Student: The target is an ACT domain-containing protein from Archaeoglobi.

Target sequence: MVKQLSVFVENKPGRLAAVTKVLYEKGVNLRAFMIADAGDFGIIRMVVDKTDEAFNALKSAGFTVTLNEVLAVEVEDRPGELYRISKALGDEGINIEYVYAFTSEKHRALIIFRVDNNERAMKVLEKMNVLFKGSID

Starting minibinder: SSEEERQKVKRGLERILRIVQRNKKGGSEEDTEEGVEIAEELLKEVDDSEGDVKSFYRKVIEYIKNGKLDRAERSLKAMLDHL

Folding the sequences together gives this model.
Amino acid sequence: MVKQLSVFVENKPGRLAAVTKVLYEKGVNLRAFMIADAGDFGIIRMVVDKTDEAFNALKSAGFTVTLNEVLAVEVEDRPGELYRISKALGDEGINIEYVYAFTSEKHRALIIFRVDNNERAMKVLEKMNVLFKGSID
Amino acid sequence: SSEEERQKVKRGLERILRIVQRNKKGGSEEDTEEGVEIAEELLKEVDDSEGDVKSFYRKVIEYIKNGKLDRAERSLKAMLDHL
């Protein structure tokens, strides 16, 4: 499990730049992100290297931000890895609510999952030996 | 505590969502008025610095009043997913 930042915003020009400016000014590295679009509003979901510092900075800048626990896996950046993981979770009856991924220069992918059953998903992912065991920091 | 406040907000939003979902199936003016009243009470508690949250409540109220129930539902689900 890793910590995810969730920022609720009205969809209008410049909101992503404003959020990322806060991260930039604090020297926070963005490891993975997605934007969930809900029409007039959106959720910017992020995994960063300095989570508590980013949370406090975003809150102080007036953003509406929360923290969540999400699953993280680390795999080789090659064809079929997302399929292999998503099939294994689906075969166990685990629903994936959302997923996003980021790759690094080391040819590795960090894949973030929100699921409906963390305990069962952890068991599946542990058996597959894909759970992220490193530090985001 | 901030967790108690967050849970109160979640319960209020869930109630509005249920009213909106019921209204979509065979709505009444009473359901519309109840949903708006709950949203207005939640808006009163929003700090002036939280402009995105204030905009959220204002738009949800507008959508419910104008019968744009799919937009209201989508917006409510987004806030609940964020919380």

All structures and outcomes here are computational predictions, not assay results.

What does V53→T do in the binder's third helix?

Tutor: It is predicted to be very helpful, and becomes the reference. Valine only rests against target T64, whereas threonine hydrogen-bonds to it. A similarly sized but polar side chain probably suits this hydroxyl-bearing neighbor better.

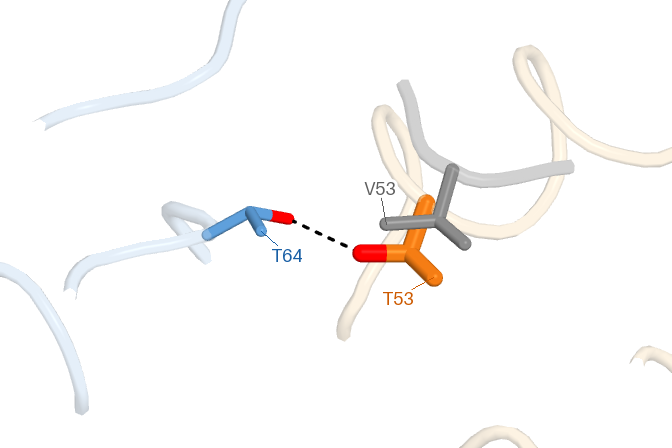
V53→T beside target T64, with the old side chain gray, the new one orange and target residues blue. In every panel, a dashed line is a polar contact in that particular model; the text counts only contacts that most of the models share.

Student: What about A78→I, in the fourth helix?

Tutor: The substitution is predicted to be harmless but no improvement, so the reference stands. Alanine only grazes the target, while isoleucine reaches target A36, A38, G42 and I43. Binder R74 loses contact with target A38, perhaps offsetting that gain.

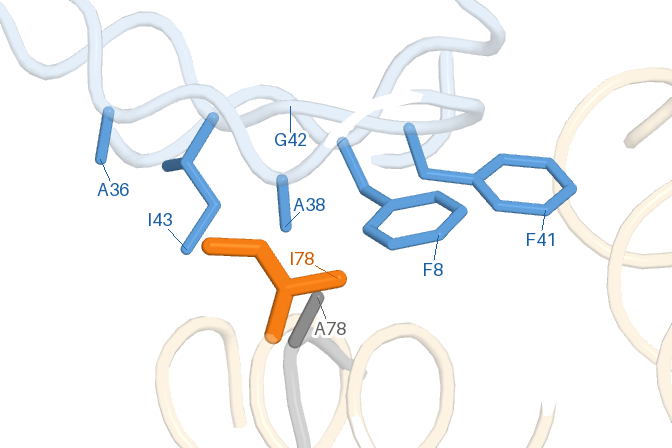
A78→I among target F8, A36, A38, F41, G42 and I43.

Student: And E45→D with Y63→F?

Tutor: The pair is predicted to be helpful, and both carry forward. Position 45, in the second helix, has no lasting target contact either way. Binder residue 63 trades a hydrogen bond to target D40 for simple packing. That bond seems dispensable, though neither substitution can be credited alone.

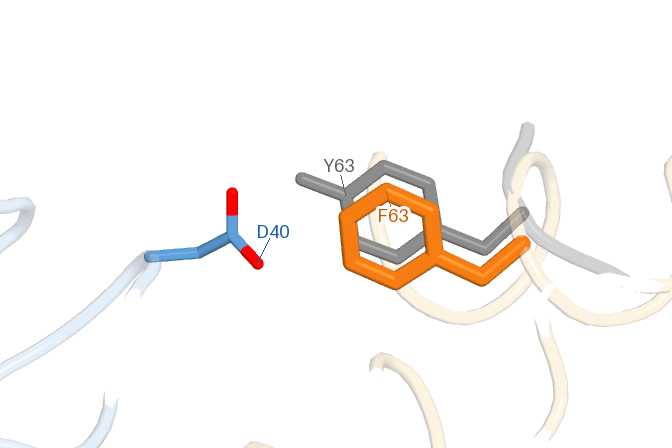
Y63→F beside target D40.

Student: How does L76→I fare?

Tutor: It is predicted to be harmless, without displacing the reference. Neither of these similar hydrophobic side chains engages the target steadily from this fourth-helix position.

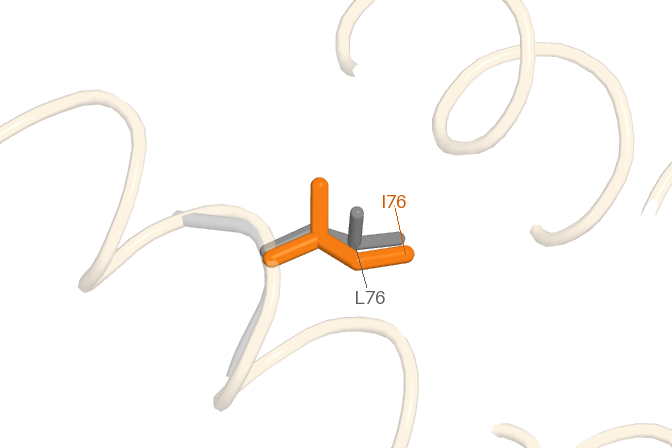
L76→I, with no target residue close enough to draw.

Student: What about S49→P and E50→D, in the loop before the third helix?

Tutor: Together they are predicted to be neutral, and are not kept. Proline loses serine's faint touch on target G62, while the shorter acid still brushes target G62 and T64 but no longer K59. Such marginal contacts probably contribute little.

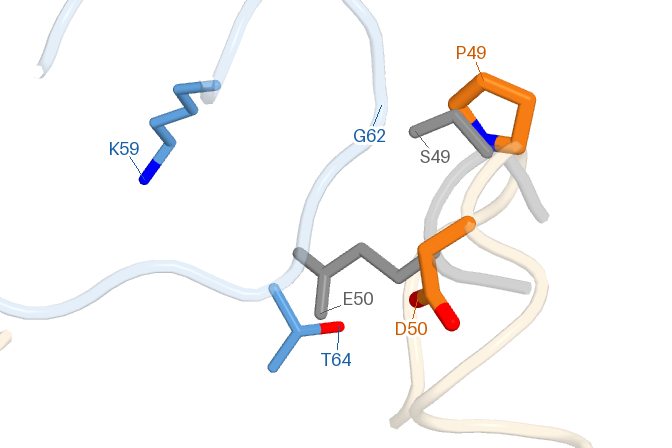
S49→P and E50→D near target K59, G62 and T64.

Student: What happens with S55→F and K59→H?

Tutor: They are predicted to be very harmful, and no reliable complex emerges. In the reference, binder S55 hydrogen-bonds to target E10, while binder K59 forms a salt bridge with it and lies against target F41. Phenylalanine has no hydroxyl, and histidine is shorter and mostly uncharged, so E10 plausibly loses both partners.

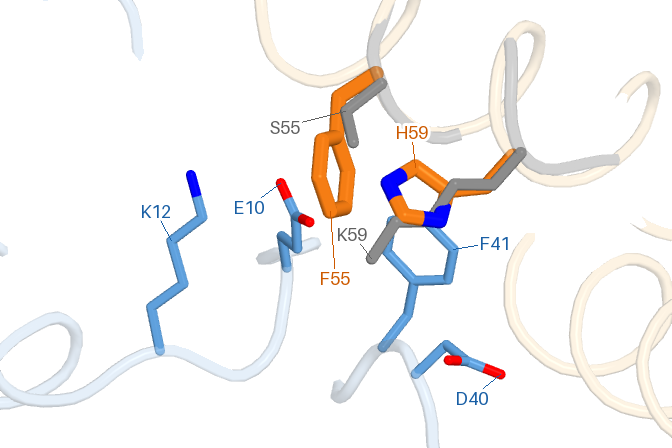
S55→F and K59→H, with the variant laid onto the earlier pose, near target E10, K12, D40 and F41.

Student: And S55→R with A78→W?

Tutor: This combination is also predicted to be very harmful. The binder's placement becomes uncertain, so there are no new contacts to read. Arginine could in principle pair with target E10, but both substitutions put bulk where small residues sat, and either might crowd the interface.

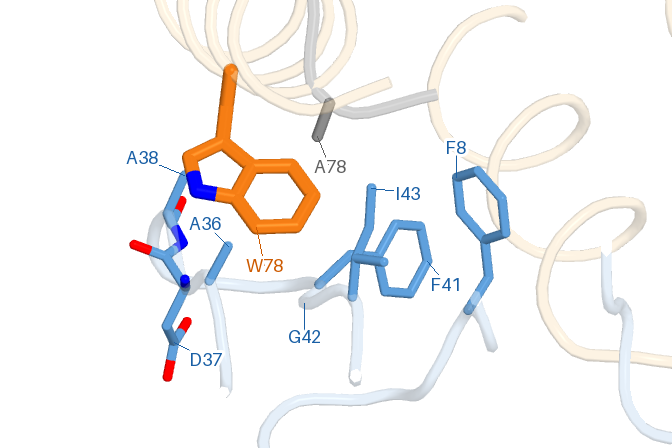
A78→W among target F8, A36, D37, A38, F41, G42 and I43.

Student: What do T53→Y and F56→M do in the third helix?

Tutor: They are predicted to be strongly harmful. Tyrosine touches target F8 and T64 but gives up threonine's hydrogen bond. Methionine still meets target F8 and F41, without an aromatic ring to set against theirs. Binder D81 gains a salt bridge with target R45, yet binder D52 and H82 lose hydrogen bonds to target E10 and S6, suggesting a disturbed fit.

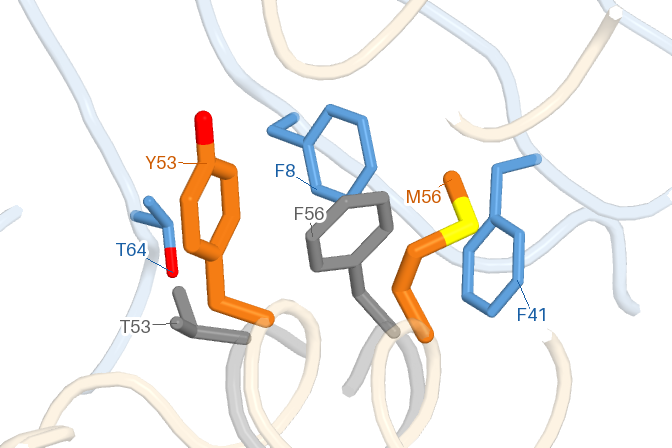
T53→Y and F56→M near target F8, F41 and T64.

Student: How about S75→I with L83→S?

Tutor: The prediction is very harmful, with no dependable binding arrangement. In the reference, binder S75 sits against target F41, and the terminal L83 skims target T66 and N68. Isoleucine may be too bulky there, or losing leucine may matter; this trial cannot separate the two.

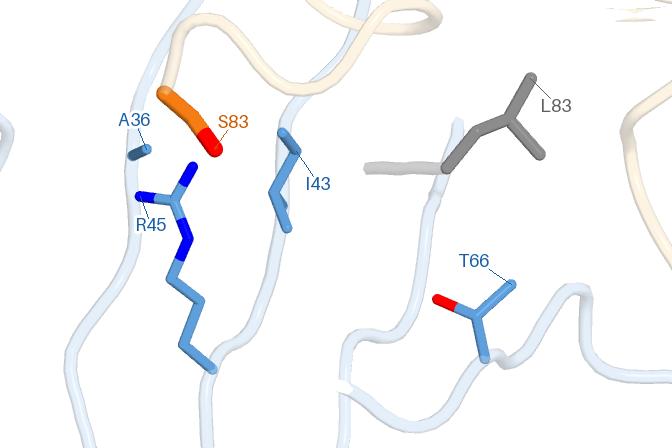
L83→S, with the variant laid onto the earlier pose, near target A36, I43, R45 and T66.

Student: And D52→P with F63→M?

Tutor: These are predicted to be very harmful. Binder D52 touches target V9, hydrogen-bonds to the backbone of target E10 despite the nearby like charge, and forms a salt bridge with target R15. Proline loses all that and only grazes target T64. Methionine keeps the contact with target D40, making proline the likelier cause.

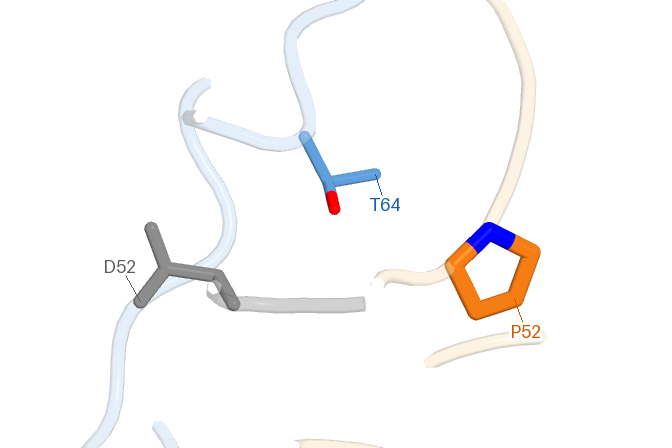
D52→P near target T64, with the old binder laid onto the new pose.

Student: What does M79→K do in the fourth helix?

Tutor: On its own, it is predicted to be very harmful. Lysine still touches target F8, but binder H82 loses a hydrogen bond to target S6 and contact with V65. A charge probably sits poorly against the nonpolar ring that methionine covered.

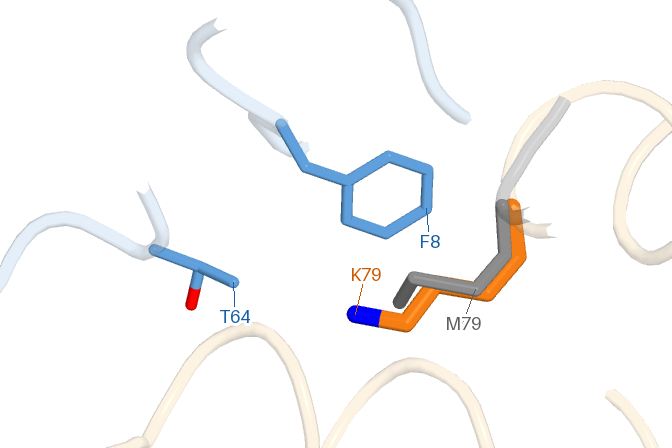
M79→K near target F8 and T64.

Student: What about T53→A together with A78→I?

Tutor: This is predicted to be helpful, and becomes the reference. Alanine rests against target T64, and binder E50 takes over hydrogen bonding to it. Isoleucine spreads across target A36, D37, A38, F41, G42 and I43, while binder D52 gains contact with target F8. A78→I alone was neutral on an earlier reference, so the gain may come from alanine or from the combination.

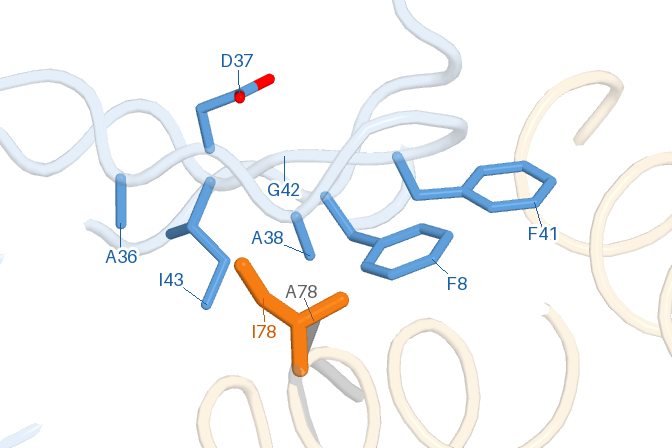
A78→I among target F8, A36, D37, A38, F41, G42 and I43.

Student: And E29→Q with H82→F?

Tutor: They are predicted to be harmless, leaving the reference unchanged. Position 29, in the second helix, makes no steady target contact. Phenylalanine lacks histidine's hydrogen bonds to target S6 and T66, but covers the same patch, including target V7, F8, I43 and V65. Filling that space with a ring may matter more than the bonds.

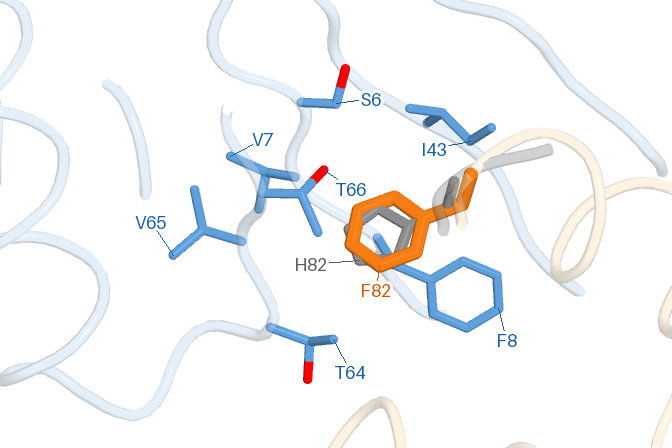
H82→F against target S6, V7, F8, I43, T64, V65 and T66.

Student: How do E50→D and R71→L fare?

Tutor: The pair is predicted to be very harmful. Aspartate keeps the hydrogen bond to target T64, but leucine abandons the salt bridge with target D40. Binder K59 pairs with D40 instead, while binder F63 loses contact with it. Losing arginine is the likelier problem, although it is not isolated.

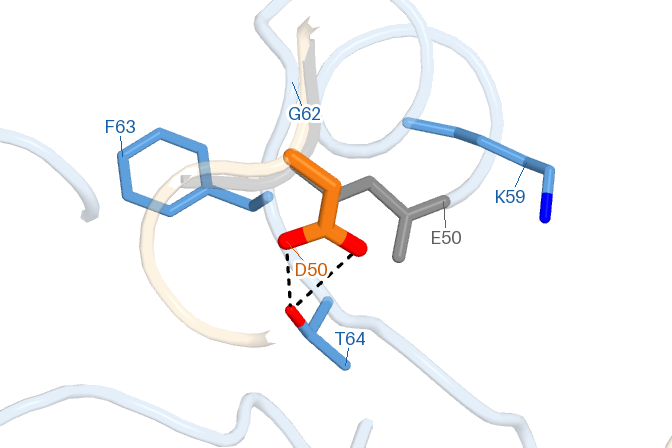
E50→D near target K59, G62, F63 and T64.

Student: What about D81→E with H82→F?

Tutor: These are predicted to be harmless but bring no gain, so neither is kept. Glutamate preserves the contact with target I43 and the salt bridge with target R45, suggesting either acid serves. Phenylalanine again covers histidine's patch.

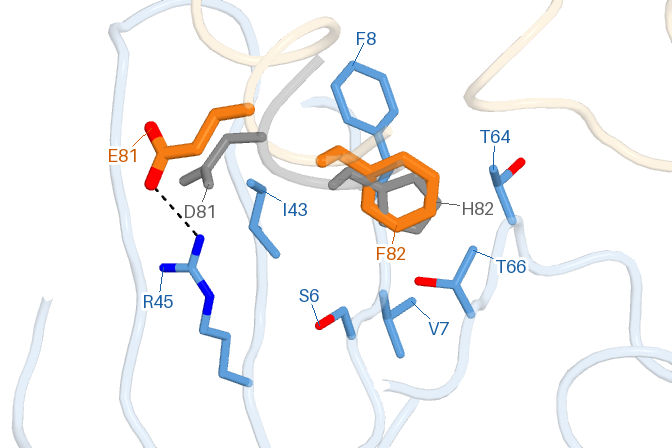
D81→E and H82→F near target S6, V7, F8, I43, R45, T64 and T66.

Student: And I78→Y?

Tutor: It is predicted to be very harmful. Tyrosine gains a hydrogen bond to the backbone of target D37 but loses isoleucine's contacts with target F41 and G42. The large, flat ring probably fits this site poorly.

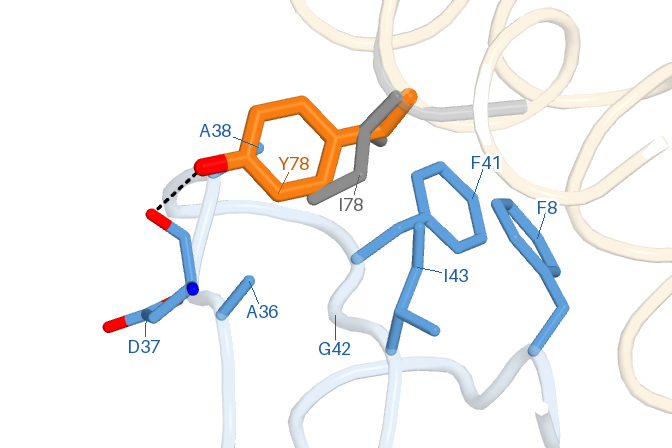
I78→Y among target F8, A36, D37, A38, F41, G42 and I43.

Student: What happens with S49→P and A53→V?

Tutor: They are predicted to be strongly harmful. Proline leans on target G62 and valine still touches target T64, but binder E50 loses its hydrogen bond to T64, and binder D52 its contact with target F8. Proline was tolerated in an earlier pair, so suspicion falls on valine's nonpolar bulk, without proof.

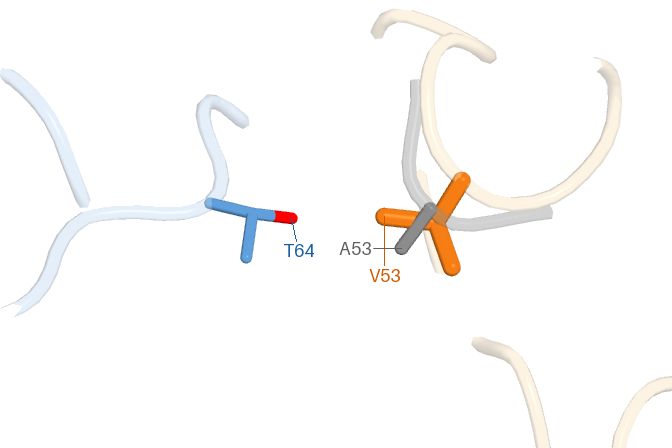
A53→V beside target T64.

Student: Which design is best overall?

Tutor: The current reference, carrying E45→D, V53→A, Y63→F and A78→I relative to the start. It is predicted to bind far better, with a confidently modelled interface.

Its sequence: SSEEERQKVKRGLERILRIVQRNKKGGSEEDTEEGVEIAEELLKDVDDSEGDAKSFYRKVIEFIKNGKLDRAERSLKIMLDHL

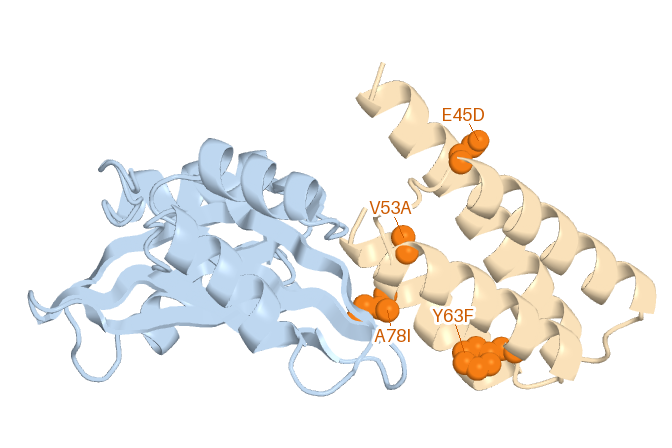
The final complex, with the target pale blue, the binder pale orange and side chains that differ from the start as orange spheres.

Student: So what does this target want from a binder?

Tutor: The predictions favor nonpolar cover for target F8, F41 and I43, supplied by binder F56, M79 and I78, with a histidine or phenylalanine ring at 82. Around that, they favor complementary polar partners: binder D52 for target R15, binder S55 and K59 for target E10, binder R71 for target D40, and an acid at 81 for target R45. Beside target T64, position 53 does best with alanine or threonine, and a hydrogen bond comes from that threonine or from binder E50.

The clearest things to avoid are lysine at 79 and tyrosine at 78. Bulk at 53, 55 or 75, proline at 52, and removing the positive charge at 59 or 71 also look unfavorable, though that evidence comes mostly from paired substitutions.